# An antibody Fv meets a response regulator receiver domain

Our starting design is an antibody Fv that sits across a surface loop of its target, a response regulator receiver domain-containing protein from Bacteroidota. Every structure and outcome we discuss is a computed prediction, unverified by experiment.

The target: MKKVLIIDDERDLCVLLKAYLVPLQYEVHLAYTLKDGIQKLEGISPDIIFLDNNLPDGLGWDKVEYIRTNFPKSAINLMSAYRGFPQELDNISSVKFLEKPISLGSLKNFL

The starting design: VH: QVQLQESGPGLVKPSQTLSLTCSFSGFSISSSRMDYGWIRQPSGKGLEWLAYISYQDNPDYNPSLKSRLTISKDTSKNQVSLKITSVTAADTAVYFCARVSNGYFDYWGQGTLVTVSS VL: DIQMTQSTSSLSASVGDRVTITCRASQRISRNVAWYQQKPGKAVKLLIYYADRLQSGVPSRFSGSGSGTDYTLTISSLQQEDFATYFCQQHGVNTTTFGQGTKLEIK

In silico complex, binder last:
Amino acid sequence: MKKVLIIDDERDLCVLLKAYLVPLQYEVHLAYTLKDGIQKLEGISPDIIFLDNNLPDGLGWDKVEYIRTNFPKSAINLMSAYRGFPQELDNISSVKFLEKPISLGSLKNFL
Amino acid sequence: QVQLQESGPGLVKPSQTLSLTCSFSGFSISSSRMDYGWIRQPSGKGLEWLAYISYQDNPDYNPSLKSRLTISKDTSKNQVSLKITSVTAADTAVYFCARVSNGYFDYWGQGTLVTVSS
Amino acid sequence: DIQMTQSTSSLSASVGDRVTITCRASQRISRNVAWYQQKPGKAVKLLIYYADRLQSGVPSRFSGSGSGTDYTLTISSLQQEDFATYFCQQHGVNTTTFGQGTKLEIK
Repeated sequence: MKKVLIIDDERDLCVLLKAYLVPLQYEVHLAYTLKDGIQKLEGISPDIIFLDNNLPDGLGWDKVEYIRTNFPKSAINLMSAYRGFPQELDNISSVKFLEKPISLGSLKNFL
Repeated sequence: QVQLQESGPGLVKPSQTLSLTCSFSGFSISSSRMDYGWIRQPSGKGLEWLAYISYQDNPDYNPSLKSRLTISKDTSKNQVSLKITSVTAADTAVYFCARVSNGYFDYWGQGTLVTVSS
Repeated sequence: DIQMTQSTSSLSASVGDRVTITCRASQRISRNVAWYQQKPGKAVKLLIYYADRLQSGVPSRFSGSGSGTDYTLTISSLQQEDFATYFCQQHGVNTTTFGQGTKLEIK
């Protein structure tokens, strides 16, 4: 069973994504802060990560290089309500980008 | 090096449609996940955001101007365009295009002056 | 919508001075604030993003700070090329607003 970690402070969105993914046979873990997200990342070693940027305790996308280096088998999907991919990450083609609002129909392209 | 260059008509008569083009060099808009925007500045005044277009071709507009604006991309020409219908003297400004990264305008063109006058 | 106010429209200073330019949001915002430099006849240049992060290629004499409603741009030792107009920007979901600008003039 593939493990999914969702790091996003929007609780209703996290619950919606979990409700969509669990019937599809994913083991879903939620984190609402960057600190909790990194702790769960280190404990779970997820197959798929959904990572929002604007978190209560910092910028989630600052952790992309850490995740790539230490969890190279994890697929990273960046989420944002804000326009445009971060220029600091532009040279990293393997990271996918998902602008909010998220369509559940399009979510299959990130799994 | 990313470079942007605006192109416009210079002079437009009232009630006509203003058409602007932004050309990119050193950067391909077809392979990028960046967004693009237009900003204008009337003489001696501040900056006014006009529109965004996403890498997936989804536009957003300044609500005060939305009914008159159309933003588009042409990836084959490596260009982004803006149209403003029914122009008046209030549309006289320097027009800038810019690349959008995480909500910020990280590269701008030099601007093109458009004057609306009879 | 969120308004960004730069209460100082014009500021005179000398080369070598420490200069601070202030921008105030109409309500508390996240730190999604940027600072831009505009010189006559030149493309606008991004200086600072996310309130305090220096854009690549921008001299280290530029710095940003702030949280909540109050944000500042500081130039630690003003150079001849720094005489320009400075704008703050706040971005939200699908919209963006700029401050009115502060023109920095040679004294």

Binder residues carry H: for the heavy chain or L: for the light chain, and unprefixed residues belong to the target. Numbering runs sequentially along each chain and follows no antibody scheme.

The heavy-chain CDRs gather around the target loop from Tyr82 to Asp90, converging on Arg83. The light chain lies alongside, reaching Leu59, Asp62, Tyr82, Gln87 and Glu88. Each step mutates the best design so far, which we call the reference.

## 1. H:Met34Phe and H:Asn102Met

H:Met34, in CDR-H1, rests against Phe85, Gln87 and Asp90. H:Asn102, in CDR-H3, touches Trp61 and pairs its backbone with those of Arg83 and Gly84. Incorporating H:Met34Phe and H:Asn102Met is predicted to boost affinity, and both carry forward.

The old contacts survive, and the methionine also reaches Pro86. More hydrophobic packing plausibly suits these ring-bearing neighbors, though we cannot credit either mutation alone.

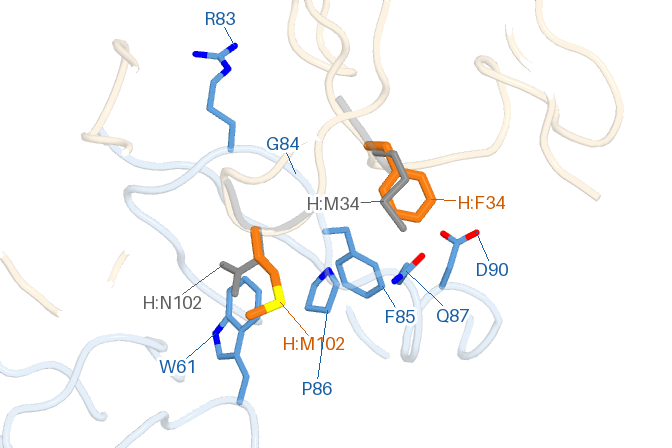
H:Asn102Met and H:Met34Phe, with old side chains gray, new ones orange, and target residues including Trp61, Phe85 and Pro86 blue. In every panel, a dashed line is a polar contact in that particular model; the discussion ignores those that don't recur across predictions.

## 2. H:Arg33Ser, H:Asn58Gln and L:Gly92Leu

H:Arg33, in CDR-H1, lies against Phe85 and Phe97 and hydrogen-bonds to the backbones of Phe85 and Val95. H:Asn58, in CDR-H2, bonds to Arg83 through its backbone, while L:Gly92, in CDR-L3, grazes Tyr82. Binding after these mutations is predicted to be far weaker, so the reference stands.

The model cannot place this variant reliably. Perhaps serine is too short to replace the arginine's packing and polar reach.

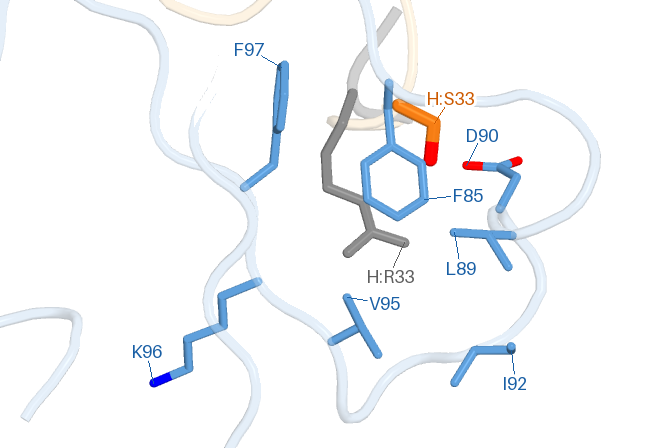
H:Arg33Ser laid onto the reference pose, near Phe85, Val95 and Phe97.

## 3. H:Val100Asp and L:Arg53Met

H:Val100, in CDR-H3, leans on Arg83, and L:Arg53, in CDR-L2, forms a salt bridge with Asp62. Per the model, this pair of mutations probably impairs recognition of the target severely.

No dependable complex emerges. You might expect aspartate to welcome Arg83, but burying a charge is costly without good pairing geometry. Methionine also cannot keep the salt bridge, so either change could be responsible.

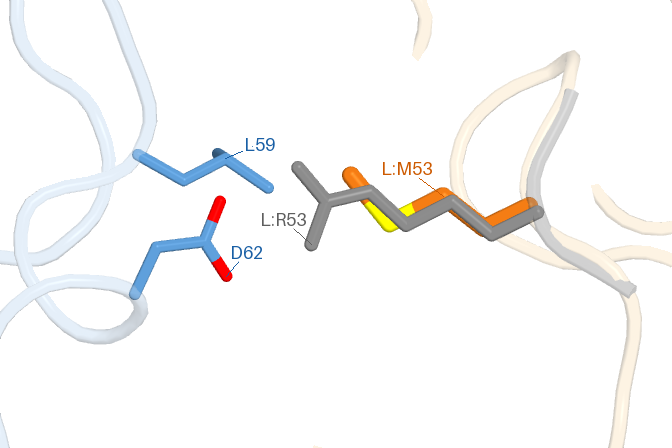
L:Arg53Met superimposed on the reference pose, beside Leu59 and Asp62.

## 4. L:Arg53Lys and L:Gly92Arg

Here we change the partner of Asp62 again, along with the glycine at the edge of Tyr82. Relative to the reference, these mutations seem to disfavor complex formation in the model, and we leave them behind.

Yet the lysine keeps the salt bridge and touches Leu59, the new arginine only brushes Tyr82, and L:Asn32 gains a hydrogen bond to Asn54. The contacts do not explain this loss.

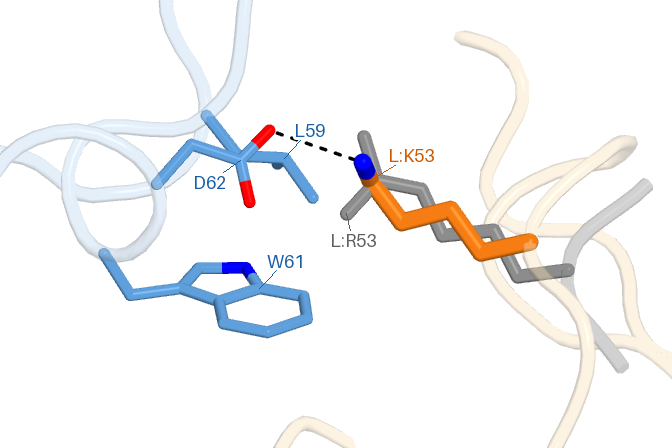
L:Arg53Lys with Leu59, Trp61 and Asp62.

## 5. H:Tyr55Trp

H:Tyr55, in CDR-H2, sits against Phe97 and Glu99 on a target strand and hydrogen-bonds to the Phe97 backbone. Should H:Tyr55Trp be adopted, the target is expected to be held about equally tightly. The reference keeps its tyrosine.

Tryptophan retains only the packing against Phe97, which suggests that the tyrosine's hydrogen bond contributes little.

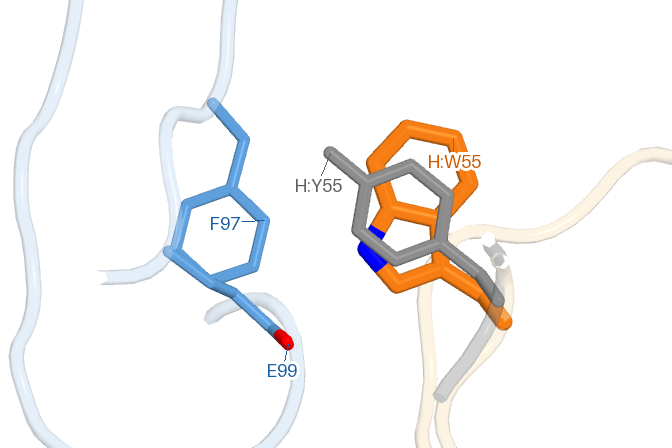
H:Tyr55Trp next to Phe97 and Glu99.

## 6. H:Phe34Val, H:Ile53Phe and L:Tyr50Asp

H:Phe34 covers Phe85, Gln87 and Asp90. H:Ile53, in CDR-H2, just reaches Arg83, and L:Tyr50, in CDR-L2, rests on Leu59. Incorporating these mutations is predicted to reduce affinity sharply.

The variant's placement is uncertain. Losing aromatic surface on both chains could cost packing, while the new phenylalanine might crowd CDR-H2.

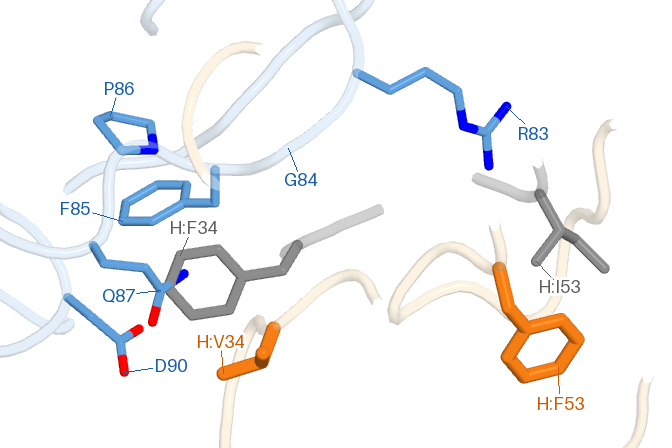
H:Phe34Val and H:Ile53Phe with Arg83, Phe85, Gln87 and Asp90.

## 7. H:Asp35Gln and H:Tyr55Gln

H:Asp35, in CDR-H1, touches Arg83 and Gly84 and forms a salt bridge with the arginine, but it also lies near the negative Glu99. H:Tyr55 contacts Phe97 and Glu99. Predicted binding after both become glutamine is about the same, and the reference stays.

H:Gln35 lies against Arg83 and hydrogen-bonds to it and to Glu99, while H:Asp60 gains packing against Arg83. H:Gln55 makes no lasting contact. Relief of charge repulsion may offset the lost interactions, or both changes may simply be neutral.

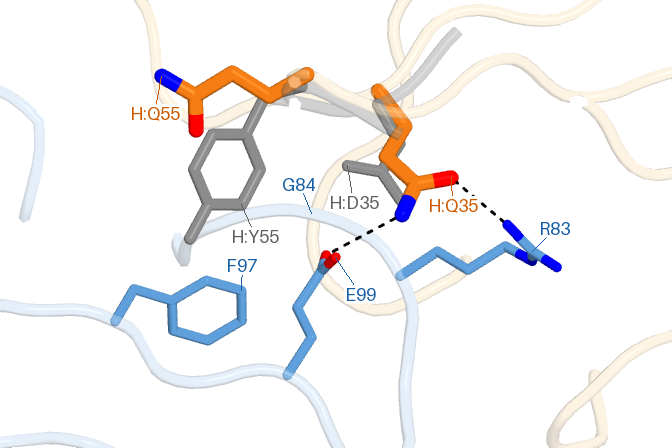
H:Asp35Gln and H:Tyr55Gln among Arg83, Gly84, Phe97 and Glu99.

## 8. H:Val100Ile and H:Ser101Phe

Now we return to CDR-H3, where H:Val100 flanks Arg83 and H:Ser101 hydrogen-bonds to the backbones of Phe85 and Gln87. Per the model, these mutations probably impair recognition a great deal.

We get no trustworthy arrangement to inspect. Both side chains grow where room may be scarce, and phenylalanine has no hydroxyl to offer the target backbone.

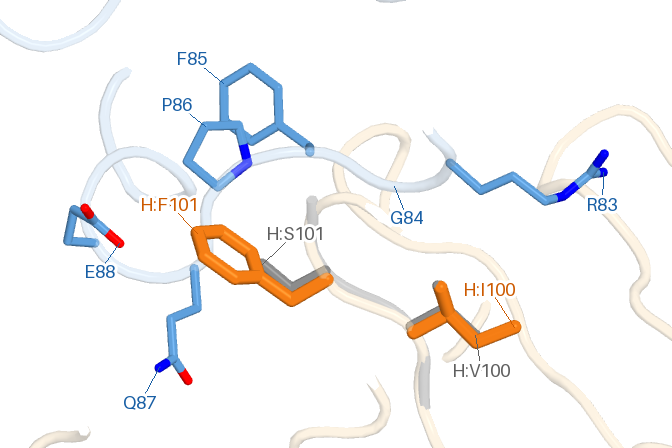
H:Ser101Phe and H:Val100Ile overlaid on the reference pose, along Arg83 through Glu88.

## 9. H:Arg33Asn and H:Val100Tyr

H:Arg33 spans Phe85, Val95 and Phe97, while H:Val100 sits against Arg83. Relative to the reference, this pair of mutations seems to strongly disfavor the modelled complex.

The binding geometry is unresolved. Asparagine may lack the necessary reach, and tyrosine may be too bulky. Neither position is changed alone, so the blame remains shared.

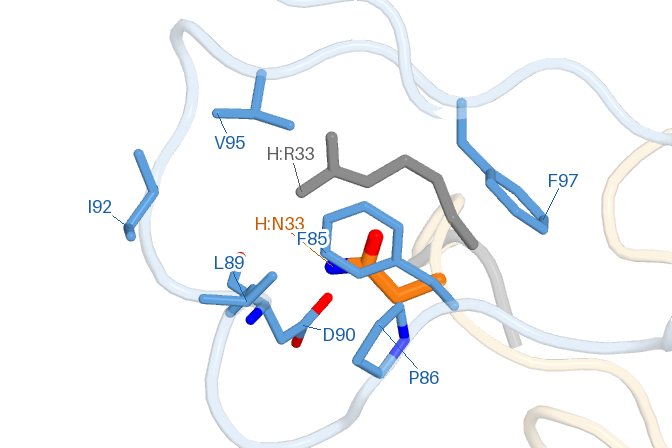
H:Arg33Asn placed on the reference pose, near Phe85, Ile92, Val95 and Phe97.

## 10. H:Ser101Lys

This step changes only the serine that bonds to the Phe85 and Gln87 backbones. Should H:Ser101Lys be adopted, the target is predicted to be held far more weakly.

The model finds no convincing fit, and here a single mutation is responsible. As with phenylalanine, a large side chain probably cannot stand in for a small hydroxyl group so close to the target backbone.

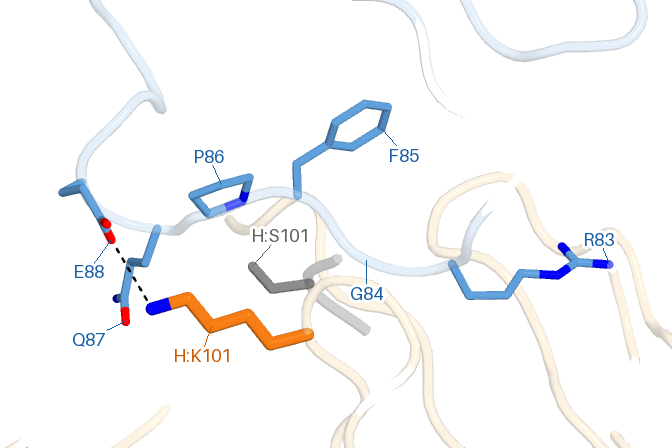
H:Ser101Lys beside the target loop from Arg83 to Glu88.

## 11. L:Tyr49Phe

L:Tyr49 is a framework residue that only skims Glu88 in the reference. Incorporating L:Tyr49Phe is expected to leave affinity essentially unaltered, and tyrosine stays.

Phenylalanine makes the same glancing contact, so the hydroxyl appears dispensable in this setting.

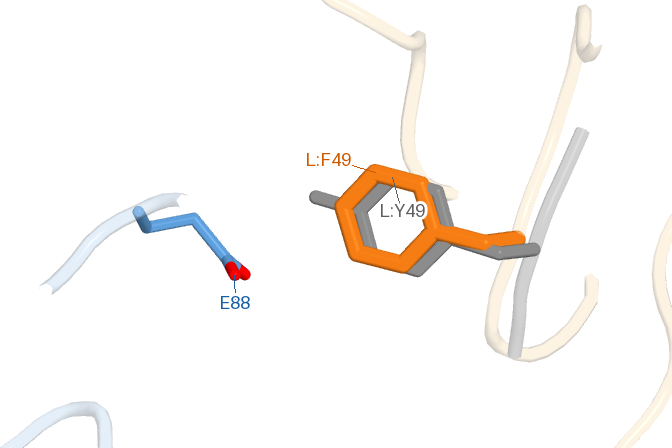
L:Tyr49Phe next to Glu88.

## 12. H:Asp35Tyr and L:Val93Leu

H:Asp35 pairs with Arg83 close to Glu99, and L:Val93, in CDR-L3, touches Ala81. Computed binding after these mutations is much weaker.

Without a reliable structure, we can only infer why. Tyrosine may overfill a space that accepts aspartate or glutamine, although the longer leucine could also contribute.

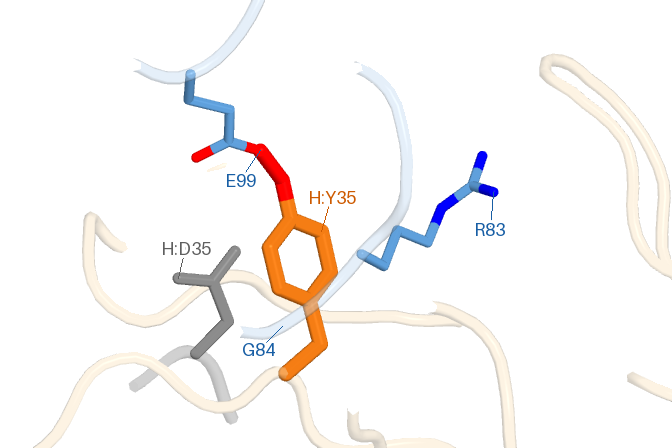
H:Asp35Tyr with Arg83, Gly84 and Glu99.

## 13. H:Asp35Ala, L:Asn32His and L:Asn94Arg

The aspartate near Arg83 and Glu99 changes again. With it go L:Asn32 in CDR-L1 and L:Asn94 in CDR-L3, which lightly brush Tyr82 and Arg83, respectively. Per the model, these mutations probably enhance recognition greatly, and all three join the reference.

H:Ala35 still touches Arg83, while L:His32 lies against Tyr82 and hydrogen-bonds to Asn54. Elsewhere, H:Ser54 gains a hydrogen bond to Glu99 and H:Ser101 settles against Gln87. Removing an acid near Glu99 and adding light-chain contacts may outweigh the lost salt bridge. Notice, though, that L:Arg94 brings positive charge near Arg83, so we cannot assume that every mutation helps.

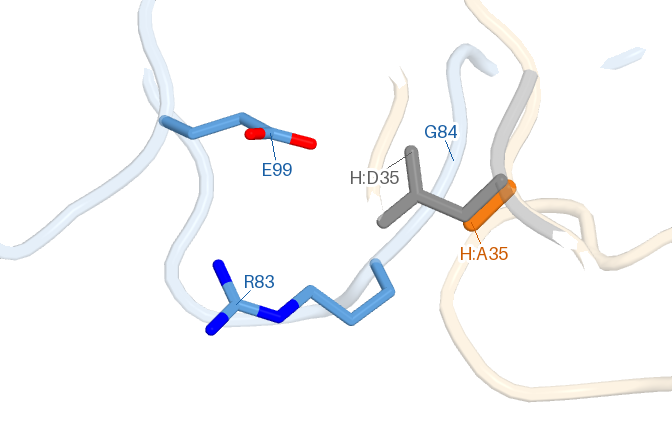
H:Asp35Ala with Arg83, Gly84 and Glu99.

## 14. H:Ala35Ser, H:Tyr52Arg and H:Tyr104Lys

H:Ala35 and the CDR-H2 residue H:Tyr52 both press against Arg83, while H:Tyr104, in CDR-H3, has no consistent target contact. Relative to the reference, these mutations seem to disfavor the predicted complex heavily.

The model does not settle on a placement. Exchanging an aromatic neighbor of Arg83 for another arginine plausibly causes repulsion, though the other mutations may matter too.

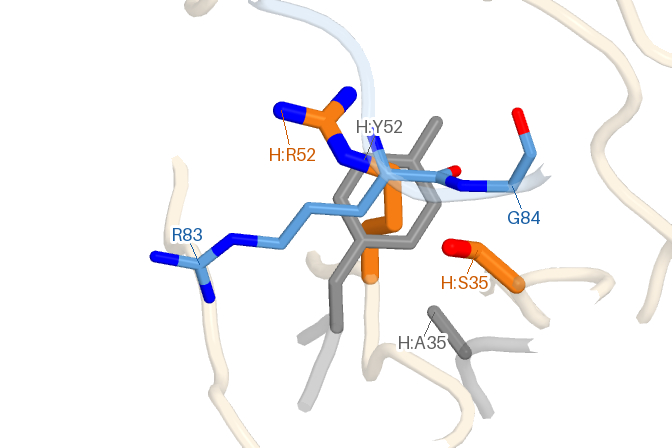
H:Ala35Ser and H:Tyr52Arg beside Arg83 and Gly84.

## 15. L:Val93Pro

In the current reference, L:Val93 makes only marginal contact with Tyr82. Should L:Val93Pro be adopted, the target is predicted to be held more tightly, so we carry it forward.

The proline nestles against Ala81 and Tyr82, and this gain belongs to one mutation. Its compact ring probably fits that surface well and may also steady CDR-L3.

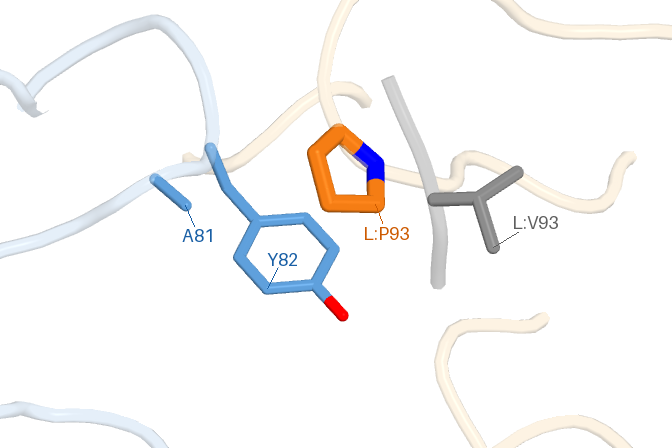
L:Val93Pro with Ala81 and Tyr82.

## 16. H:Phe34Arg and H:Ala35Glu

Back in CDR-H1, H:Phe34 meets Phe85, Gln87 and Asp90, and H:Ala35 meets Arg83. Incorporating these mutations is expected to reduce affinity substantially.

No credible binding mode appears. Although opposite charges are available nearby, arginine gives up the aromatic ring, and glutamate probably restores the repulsion with Glu99.

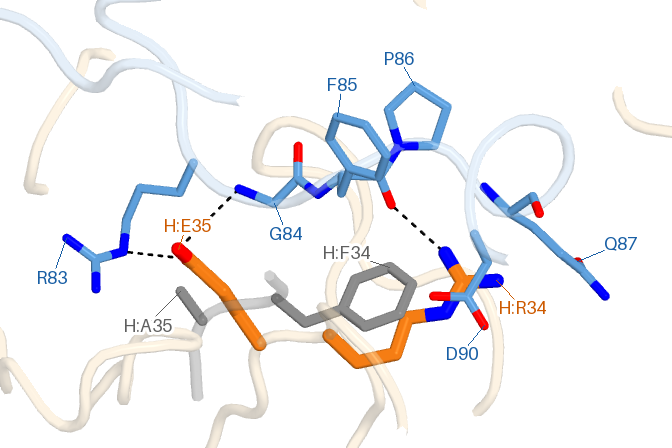
H:Phe34Arg and H:Ala35Glu near Arg83, Phe85, Gln87 and Asp90.

## 17. H:Asp60Tyr

H:Asp60, in CDR-H2, forms a salt bridge with Arg83. Binding after H:Asp60Tyr is predicted to be far weaker, and the reference stands.

The tyrosine rests against Arg83 and hydrogen-bonds to it and Glu99, and the L:Pro93 backbone gains a bond to Arg83. But the salt bridge disappears, as do the contacts of H:Arg33 with Phe97, H:Ser54 with Arg83, and L:His32 with Asn54. The new interactions apparently cannot repay the lost charge pairing and the wider disturbance.

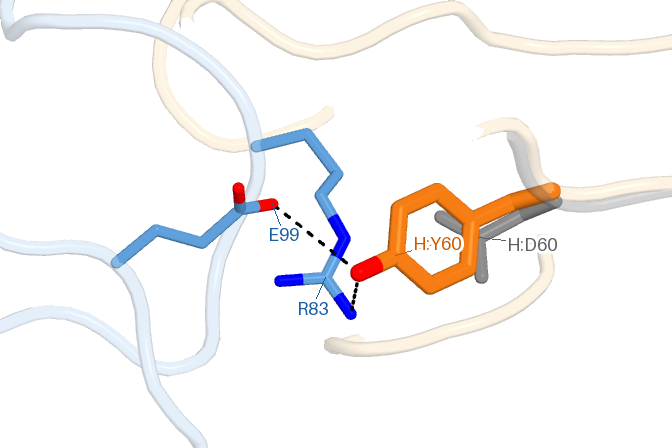
H:Asp60Tyr with Arg83 and Glu99.

## What this target wants

The best design comes from step 15 and combines H:Met34Phe, H:Asp35Ala, H:Asn102Met, L:Asn32His, L:Val93Pro and L:Asn94Arg. It is predicted to bind far better than the start, with a confidently modelled interface.

Its sequence: VH: QVQLQESGPGLVKPSQTLSLTCSFSGFSISSSRFAYGWIRQPSGKGLEWLAYISYQDNPDYNPSLKSRLTISKDTSKNQVSLKITSVTAADTAVYFCARVSMGYFDYWGQGTLVTVSS VL: DIQMTQSTSSLSASVGDRVTITCRASQRISRHVAWYQQKPGKAVKLLIYYADRLQSGVPSRFSGSGSGTDYTLTISSLQQEDFATYFCQQHGPRTTTFGQGTKLEIK

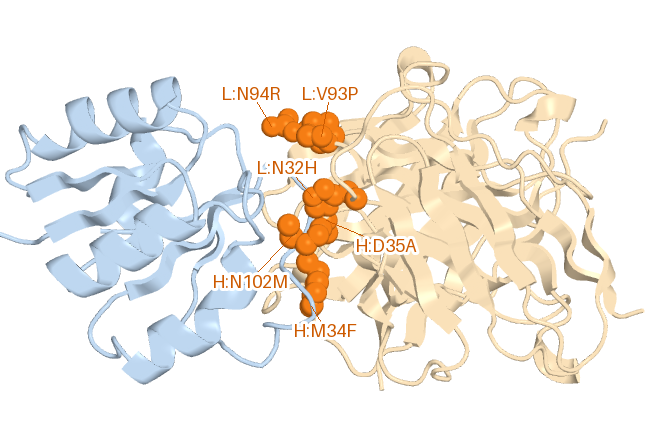
The whole final complex, with the target pale blue, the binder pale orange, and side chains that differ from the start as orange spheres.

The predictions favor a close-fitting pocket for Arg83, lined by a small H:Ala35, an aromatic H:Tyr52 and a compact H:Val100, with H:Asp60 supplying the countercharge. They also favor holding the target loop by its backbone, through a small, polar H:Ser101, the main chain of H:Met102 and H:Gly103, and the long H:Arg33.

Around that core, the favored designs put hydrophobic side chains against the target's rings: H:Phe34 at Phe85, H:Met102 at Trp61 and Pro86, and L:Pro93 at Tyr82. L:His32 adds a ring that can hydrogen-bond to Asn54, and L:Arg53 answers the acidic Asp62 and Glu88. H:Tyr55 and L:Tyr49 appear more forgiving.

The clearest predicted penalties come from replacing H:Ser101 with a long, charged side chain or trading away the acid at H:Asp60. With less certainty, because those mutations come in groups, the predictions also argue against shortening H:Arg33, crowding the Arg83 pocket, or placing negative charge beside Glu99.